# Antibody variants against a phage integrase SAM-like domain

The target is the phage integrase SAM-like domain-containing protein of Pseudozobellia thermophila.

Target sequence: MHLSGNTLTDIVETKDHYVLLQRLGRNRSDIHQFMAKLSSYMGEPRTHGQFKRFNRLRQMAKDLVVSNEEIGSTVRHGHNEFYISGLYQKHLARFKSFAHEVSDYLGELKEG

Starting antibody Fv, numbered sequentially along each chain (H: marks heavy-chain residues, L: light-chain residues, and target residues have no prefix): VH: EVKLVESGGDLVKPGGSLKLSCAASGFTFSSYGMSWVRQTPDKRLEWVATINSGGSSTYYPDSVKGRFTISRDNAKNTLYLQMSSLKSEDTAMYYCARLNRAASSAMDYWGQGTTVTVSS VL: DIELTQSPSSLTVTAGEKVTMSCKSSQSHPLSVNNDVLLTWYQQKPGQPPKLLIYWADERESGVPDRFTGSGSGRDFTLTISSVQAEDLAVYYCQNFDDGIITFGAGTKLELK

Predicted complex (target, then binder):
């Protein structure tokens, strides 16, 4: 499982909407890759606890897609660069947490 | 480790000019937005100016717009505030502050401040 | 222009008490799926610069004790100290951000009896 290497810490407060929208696009692709892994045979929950984790992770993924779209809209409307940067940083932190939790979940299923 | 040291505060007459400096160390200065915030004698905090990491965008409240100019020299790790047409209401402790990249407008490190007094 | 109204202006409490202070914005920000609101809290002890406590309304800065809790949405925000300690004596300021403009509240002074 790979993660896109693009973090907002590598963006030096650029006003280039094109670059940021490209990074959002790559992040959206990554979110969908994790969603696909969750929906695969390898992600099928077997216990009540695993089922609860699975449903929570699916909801987190849906929220990440919506957040990605909201940030893209904020960029296109020309909002303040500091606000956009902060929103994107929070979004990437949520994505990293999600990706880590998916990996832990899939690793647990592989063990069992 | 992160250190911000302001200097250049002085006693000046109304209508005068003054340039403040803030020396930064312990972090990659060119990667952070920076602000000046002043604290007046009644202890109120008032935002004065903000500059983005590259220096291409600057922001001011109406109270200082046209009189104050924020700038930075990323090669020297130094933030500046050029003040002109000083008024008695500009009397304050002036702080240099670093913007938190994850919190955008939140100021995670502040210097100890430098005092500007505008008096006849 | 956004105004931030902090109340009360001053509090005197006994150590160990729960303290709640308010910051109200004259304007509200649009809500997002994650309710991300750029509201910040600072603590300033006598003779010191302000210190960041809370950002994004409810996220604690590193090293801030978990007795400090930020909450709220829309225009109404609260800083709560679950059990006040002697070192919490300070003035607490809220800060908003809107389209490049930073605004501070007037502060709430916390004193121990």
């Amino acid at each position: 499982m790979h993660l896109s290497g693009n973090t907002l810490t590598d963006i030096v407060e650029t006003k280039d909407h094109y670059v940021l929208l490209q990074r959002l696009g790559r992040n959206r692709s990554d979110i969908h890759q994790f969603m696909a892994k969750l929906s695969s045979y390898m992600g099928e929950p077997r216990t009540h606890g695993q089922f609860k984790r699975f449903n929570r992770l699916r909801q987190m993924a849906k929220d990440l897609v919506v957040s990605n779209e909201e940030i893209g809209s904020t960029v296109r409307h020309g909002h303040n660069e500091f606000y956009i940067s902060g929103l994107y940083q929070k979004h990437l932190a949520r994505f990293k947490s999600f990706a880590h939790e998916v990996s832990d979940y899939l690793g647990e299923l592989k063990e069992g | 480790e992160v250190k911000l040291v302001e200097s250049g505060g002085d006693l000046v007459k109304p209508g005068g000019s003054l340039k403040l400096s803030c020396a930064a160390s312990g972090f990659t200065f060119s990667s952070y937005g920076m602000s000046w915030v002043r604290q007046t004698p009644d202890k109120r905090l008032e935002w004065v100016a903000t500059i983005n990491s590259g220096g291409s965008s600057t922001y001011y409240p109406d109270s200082v717009k046209g009189r104050f100019t924020i700038s930075r020299d990323n090669a020297k790790n130094t933030l500046y505030l050029q003040m002109s047409s000083l008024k008695s209401e500009d009397t304050a402790m002036y702080y240099c502050a670093r913007l938190n990249r994850a919190a955008s407008s939140a100021m995670d490190y502040w210097g100890q401040g430098t005092t500007v007094t505008v008096s006849s | 222009d956004i105004e931030l109204t902090q109340s009360p202006s001053s509090l005197t409490v006994t150590a160990g008490e729960k303290v709640t202070m308010s910051c109200k914005s004259s304007q509200s920000h649009p809500l997002s799926v994650n309710n991300d609101v750029l509201l910040t809290w600072y603590q300033q002890k006598p003779g010191q610069p302000p210190k960041l406590l809370i950002y994004w309304a409810d996220e604690r800065e590193s090293g801030v004790p978990d007795r400090f809790t930020g909450s709220g949405s829309g225009r109404d925000f609260t800083l709560t100290i679950s059990s006040v300690q002697a070192e919490d004596l300070a003035v607490y300021y809220c800060q908003n951000f809107d389209d490049g403009i930073i605004t501070f509240g007037a502060g709430t002074k916390l004193e121990l009896k």

All structures and outcomes here come from computation, and none has been measured.

1. The binder with H:A102V and L:F97L is predicted to be a stronger hit than the starting design. In CDR-H3, alanine only grazes G86 and Q89, whereas the larger valine rests against Q89. In CDR-L3, leucine trades the phenylalanine's contact with N80 for one with F82, a natural hydrophobic partner. Either change could be responsible, and the variant becomes the template.

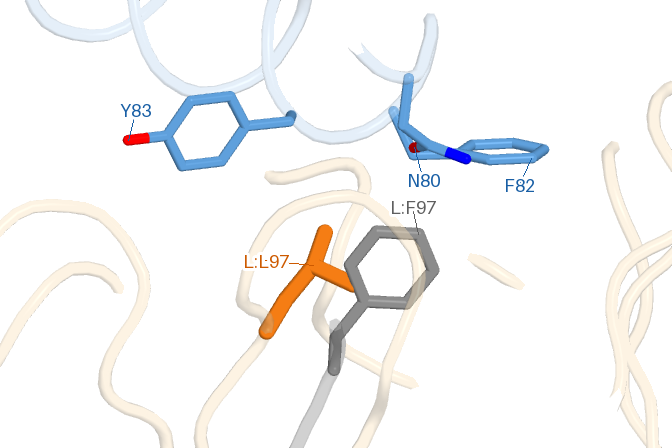
L:F97L beside target N80, F82 and Y83, with the old side chain gray, the new one orange and target residues blue. Dashes in these pictures mark polar contacts in a single prediction; a bond that most other predictions lack is treated as absent in the text.

2. Here H:S104Q and L:N34W lower predicted binding. Glutamine keeps the serine's contact with F82 but loses its hydrogen bonds to the F82 and G86 backbone. In CDR-L1, tryptophan lies against D63, L64, S67 and R94, giving up the asparagine's hydrogen bonds to S67, E70 and R94. Added bulk seems a poor substitute for these bonds.

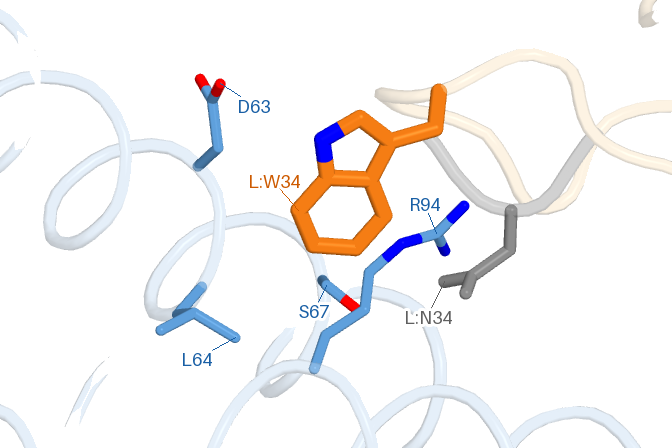
L:N34W near target D63, L64, S67 and R94, with the old binder laid onto the new pose.

3. When L:L38H and L:D99N are introduced into the template, predicted binding declines sharply. Histidine still touches Y83 and G86, but is more polar than leucine and may suit that surface less well. The aspartate in CDR-L3 hydrogen-bonds to H79 and the N80 backbone, while the neutral asparagine makes neither bond.

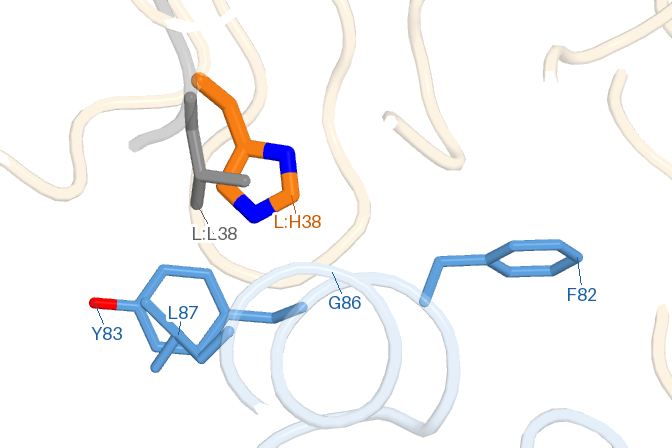
L:L38H with target F82, Y83, G86 and L87.

4. The binder bearing H:L99I, H:A103S, L:P30S and L:I102Y is predicted to stick to the target better than the template. Isoleucine preserves the contact with F82, and the other three residues have little or no contact. Nearby, H:S104 gains a hydrogen bond to S85 and L:D98 gains one to Y83, though other contacts disappear. The benefit may be indirect, and all four changes enter the template.

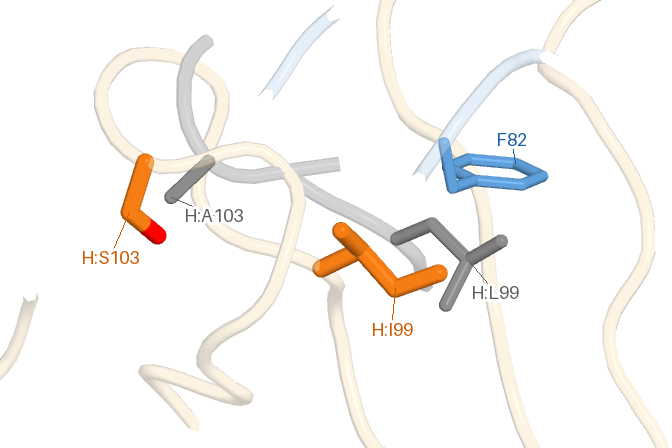
H:L99I and H:A103S with target F82.

5. L:N34H and L:L97I are expected to leave the binder holding the target less tightly. Isoleucine touches F82 and Y83 just as leucine does. Histidine, however, rests only on D63, the asparagine's bonds to S67, E70 and R94 vanish, and the binder shifts. That lost network is the likelier cause.

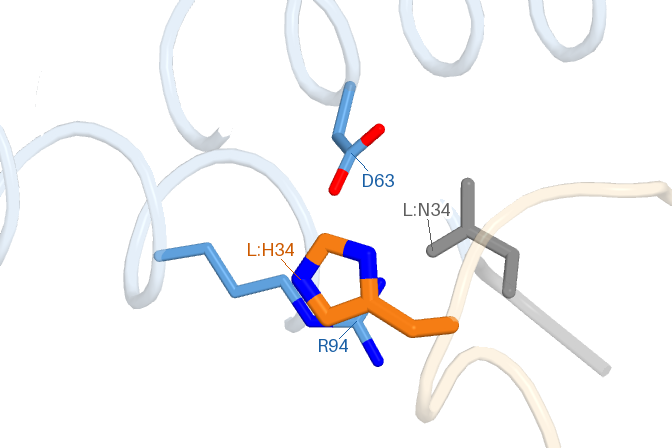
L:N34H near target D63 and R94, with the old binder laid onto the new pose.

6. The binder with L:L31Y and L:V33F is a weaker predicted hit than the template. Leucine lies against E70, while valine touches D63, V66 and S67 and bonds to E70 through its backbone. With the two aromatics, the binder moves and only a glancing contact with E70 remains at these positions. The rings may be too large for this stretch of CDR-L1.

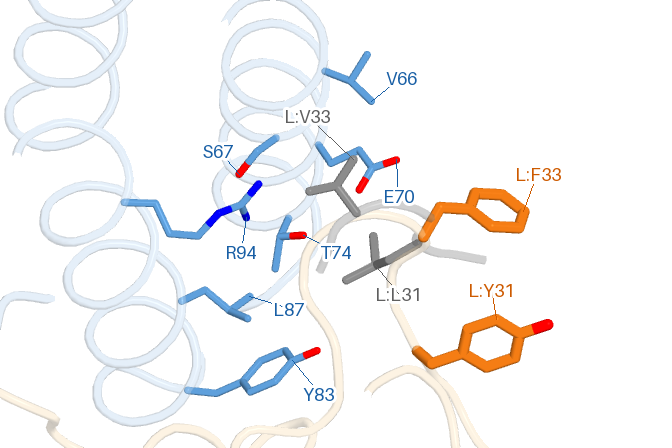
L:V33F and L:L31Y with target V66, S67, E70, T74, Y83, L87 and R94.

7. Here H:I99A and H:S103N reduce predicted binding. Alanine hardly reaches F82, which isoleucine contacts directly, and asparagine stays as peripheral as the serine it replaces. The simplest reading is that F82 benefits from a longer hydrophobic side chain at H:99.

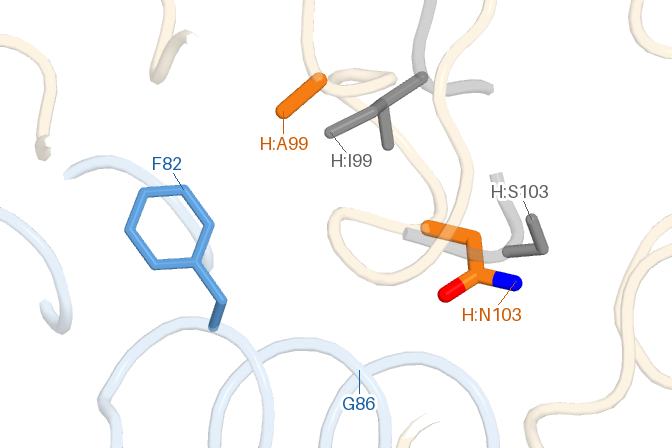
H:I99A and H:S103N with target F82 and G86.

8. When H:S30L, L:S32A, L:N34R and L:D99M are introduced, predicted binding falls. H:30 is away from the target before and after. The other three changes all remove hydrogen bonds: alanine loses those to E70, arginine loses the asparagine's network and merely touches S67, and methionine lies against H79 and Y83 without the aspartate's bond to H79. These combined losses plausibly explain the decline.

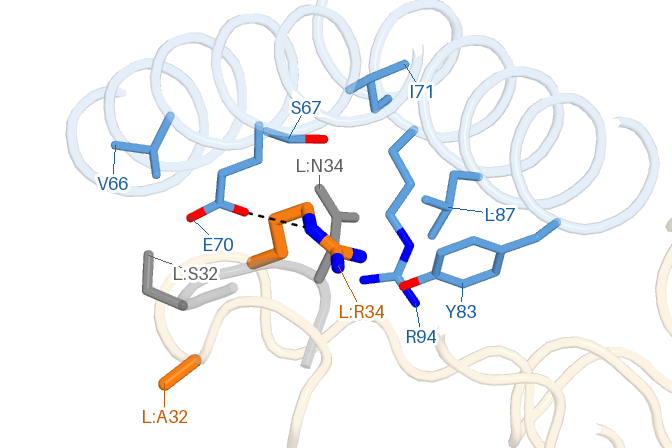
L:N34R and L:S32A with target V66, S67, E70, I71, Y83, L87 and R94.

9. The binder bearing H:G33V, H:I51L, L:L38V and L:L97M is predicted to stick far worse than the template. No reliable binding arrangement emerges, so the new contacts are unknown. In the template, H:G33 and H:I51 skirt F82, L:L38 covers Y83, G86 and L87, and L:L97 meets F82 and Y83. Altering so much around one patch may spoil the fit.

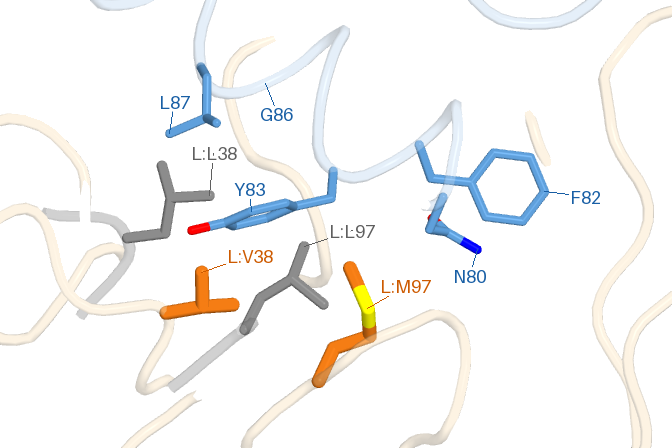
L:L38V and L:L97M with target N80, F82, Y83, G86 and L87.

10. H:I99L, H:V102R, H:S103N and L:V33I are expected to leave the binder gripping the target much less tightly. Leucine still meets F82, H:102 and H:103 remain marginal, and isoleucine keeps the valine's contacts while adding a backbone bond to R94. H:S104 loses its hold on S85, but the contacts do not explain so large a drop.

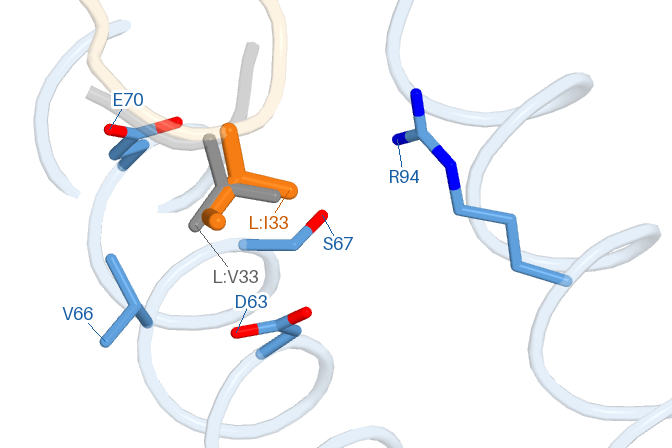
L:V33I with target D63, V66, S67, E70 and R94.

11. The binder with H:G33Y, H:N52W, L:L38D and L:L97M is a far weaker predicted hit than the template, and cannot be placed on the target with any certainty. The changes remove an asparagine that hydrogen-bonds to E81, add two large rings near F82, and put a charge where leucine covers Y83, G86 and L87. Crowding or burying that charge could each be costly.

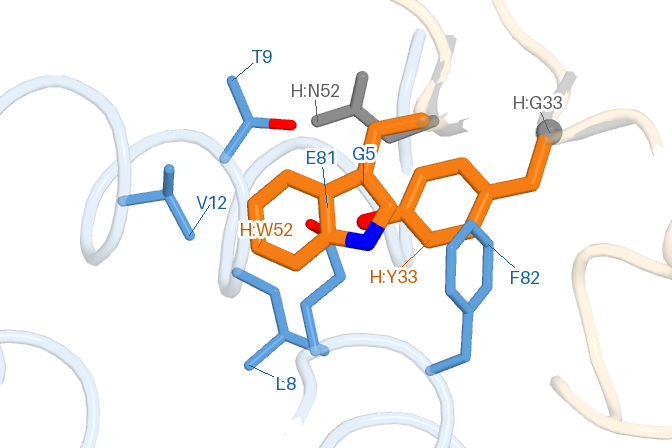
H:N52W and H:G33Y near target G5, L8, T9, V12, E81 and F82, with the variant laid onto the earlier design's pose.

12. Here H:S103V and L:V33N raise predicted binding. The new heavy-chain valine makes no lasting contact. At L:33, asparagine replaces the old valine's packing and backbone bond with hydrogen bonds to S67 and the D63 backbone, which suggests that a small polar group suits this site. The binder also shifts, bringing H:V102 onto Q89 and moving H:S104 from S85 to F82. Both changes join the template.

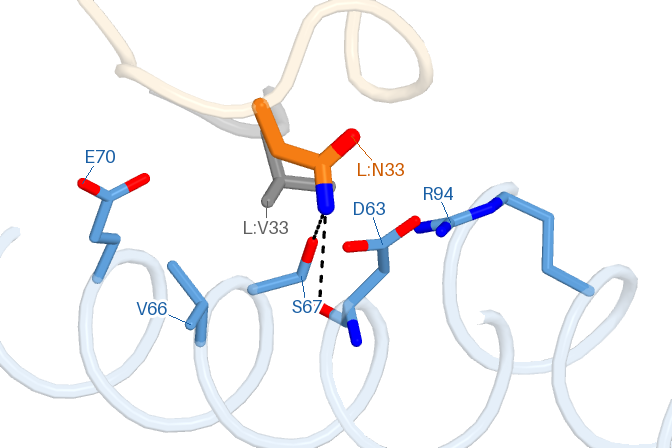
L:V33N with target D63, V66, S67, E70 and R94.

13. When H:S53N, L:S32R, L:L97I and L:G100R are introduced, predicted binding declines. Arginine at L:32 might seem a good match for E70, yet it only leans on it, losing the serine's hydrogen bonds. Isoleucine loosens the contact with Y83, and arginine at L:100 forfeits the glycine's backbone bond to N80. H:N53 just brushes E13. The binder shifts, and new contacts from L:D98 and L:D99 apparently fail to compensate.

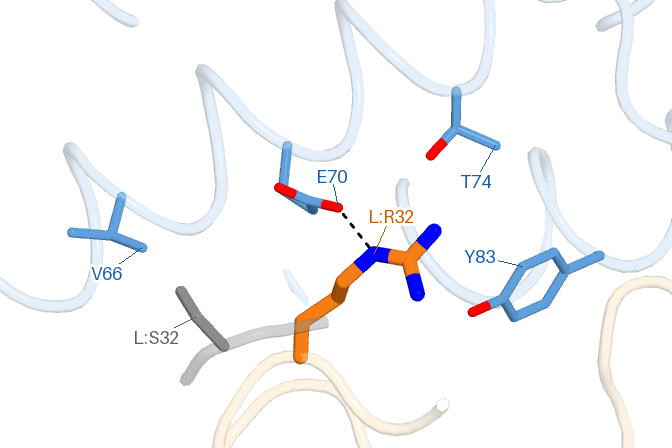
L:S32R with target V66, E70, T74 and Y83.

14. The binder bearing H:S57N, H:R101A, H:V102S and L:S32N is predicted to stick less well than the template. H:N57 keeps the bond to E81, and H:A101 adds only faint contacts. H:S102 gives up the valine's packing against Q89, while L:N32 loses the bonds to E70. Those two losses may account for the result.

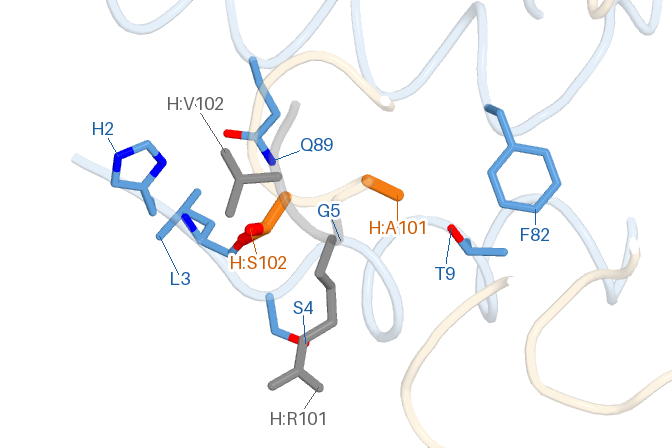
H:R101A and H:V102S with target H2, L3, S4, G5, T9, F82 and Q89.

Variant 12 is the best design overall, with a confidently modelled interface and far better predicted binding than the start. It carries H:L99I, H:A102V, H:A103V, L:P30S, L:V33N, L:F97L and L:I102Y.

Final sequence: VH: EVKLVESGGDLVKPGGSLKLSCAASGFTFSSYGMSWVRQTPDKRLEWVATINSGGSSTYYPDSVKGRFTISRDNAKNTLYLQMSSLKSEDTAMYYCARINRVVSSAMDYWGQGTTVTVSS VL: DIELTQSPSSLTVTAGEKVTMSCKSSQSHSLSNNNDVLLTWYQQKPGQPPKLLIYWADERESGVPDRFTGSGSGRDFTLTISSVQAEDLAVYYCQNLDDGIYTFGAGTKLELK

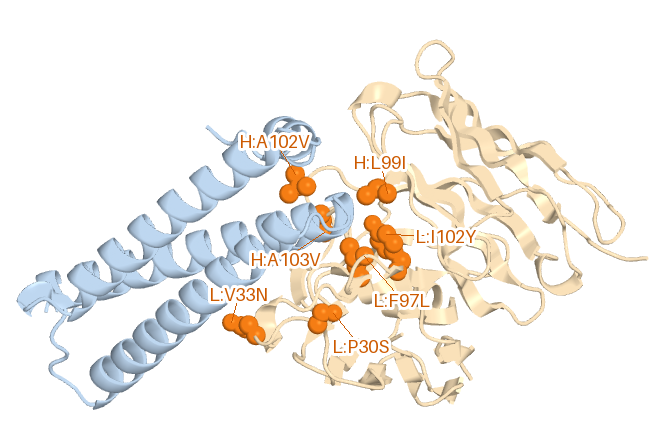
The final complex, with the target pale blue, the binder pale orange and side chains that differ from the start as orange spheres.

The predictions favor hydrophobic cover for the target's F82, Y83, G86 and L87, supplied by isoleucine at H:99 and leucines at L:38 and L:97. H:T50 and H:Y59 also flank F82, while H:V102 and L:W56 rest against Q89.

Around that patch, they favor short polar side chains: L:S32 for E70, L:N33 for D63 and S67, H:N52 and H:S57 for E81, H:S104 for the F82 and G86 backbone, and aspartates at L:36, L:98 and L:99 for R94, Y83 and H79 respectively.

Because changes always come in groups, individual effects remain inferences. Still, the predictions argue against bulky residues at L:31 to L:34 and against replacing L:S32, L:D99 or L:N34, although the last has no steady contact in the final model. Above all, they favor keeping L:L38, since every variant that replaces it fares far worse.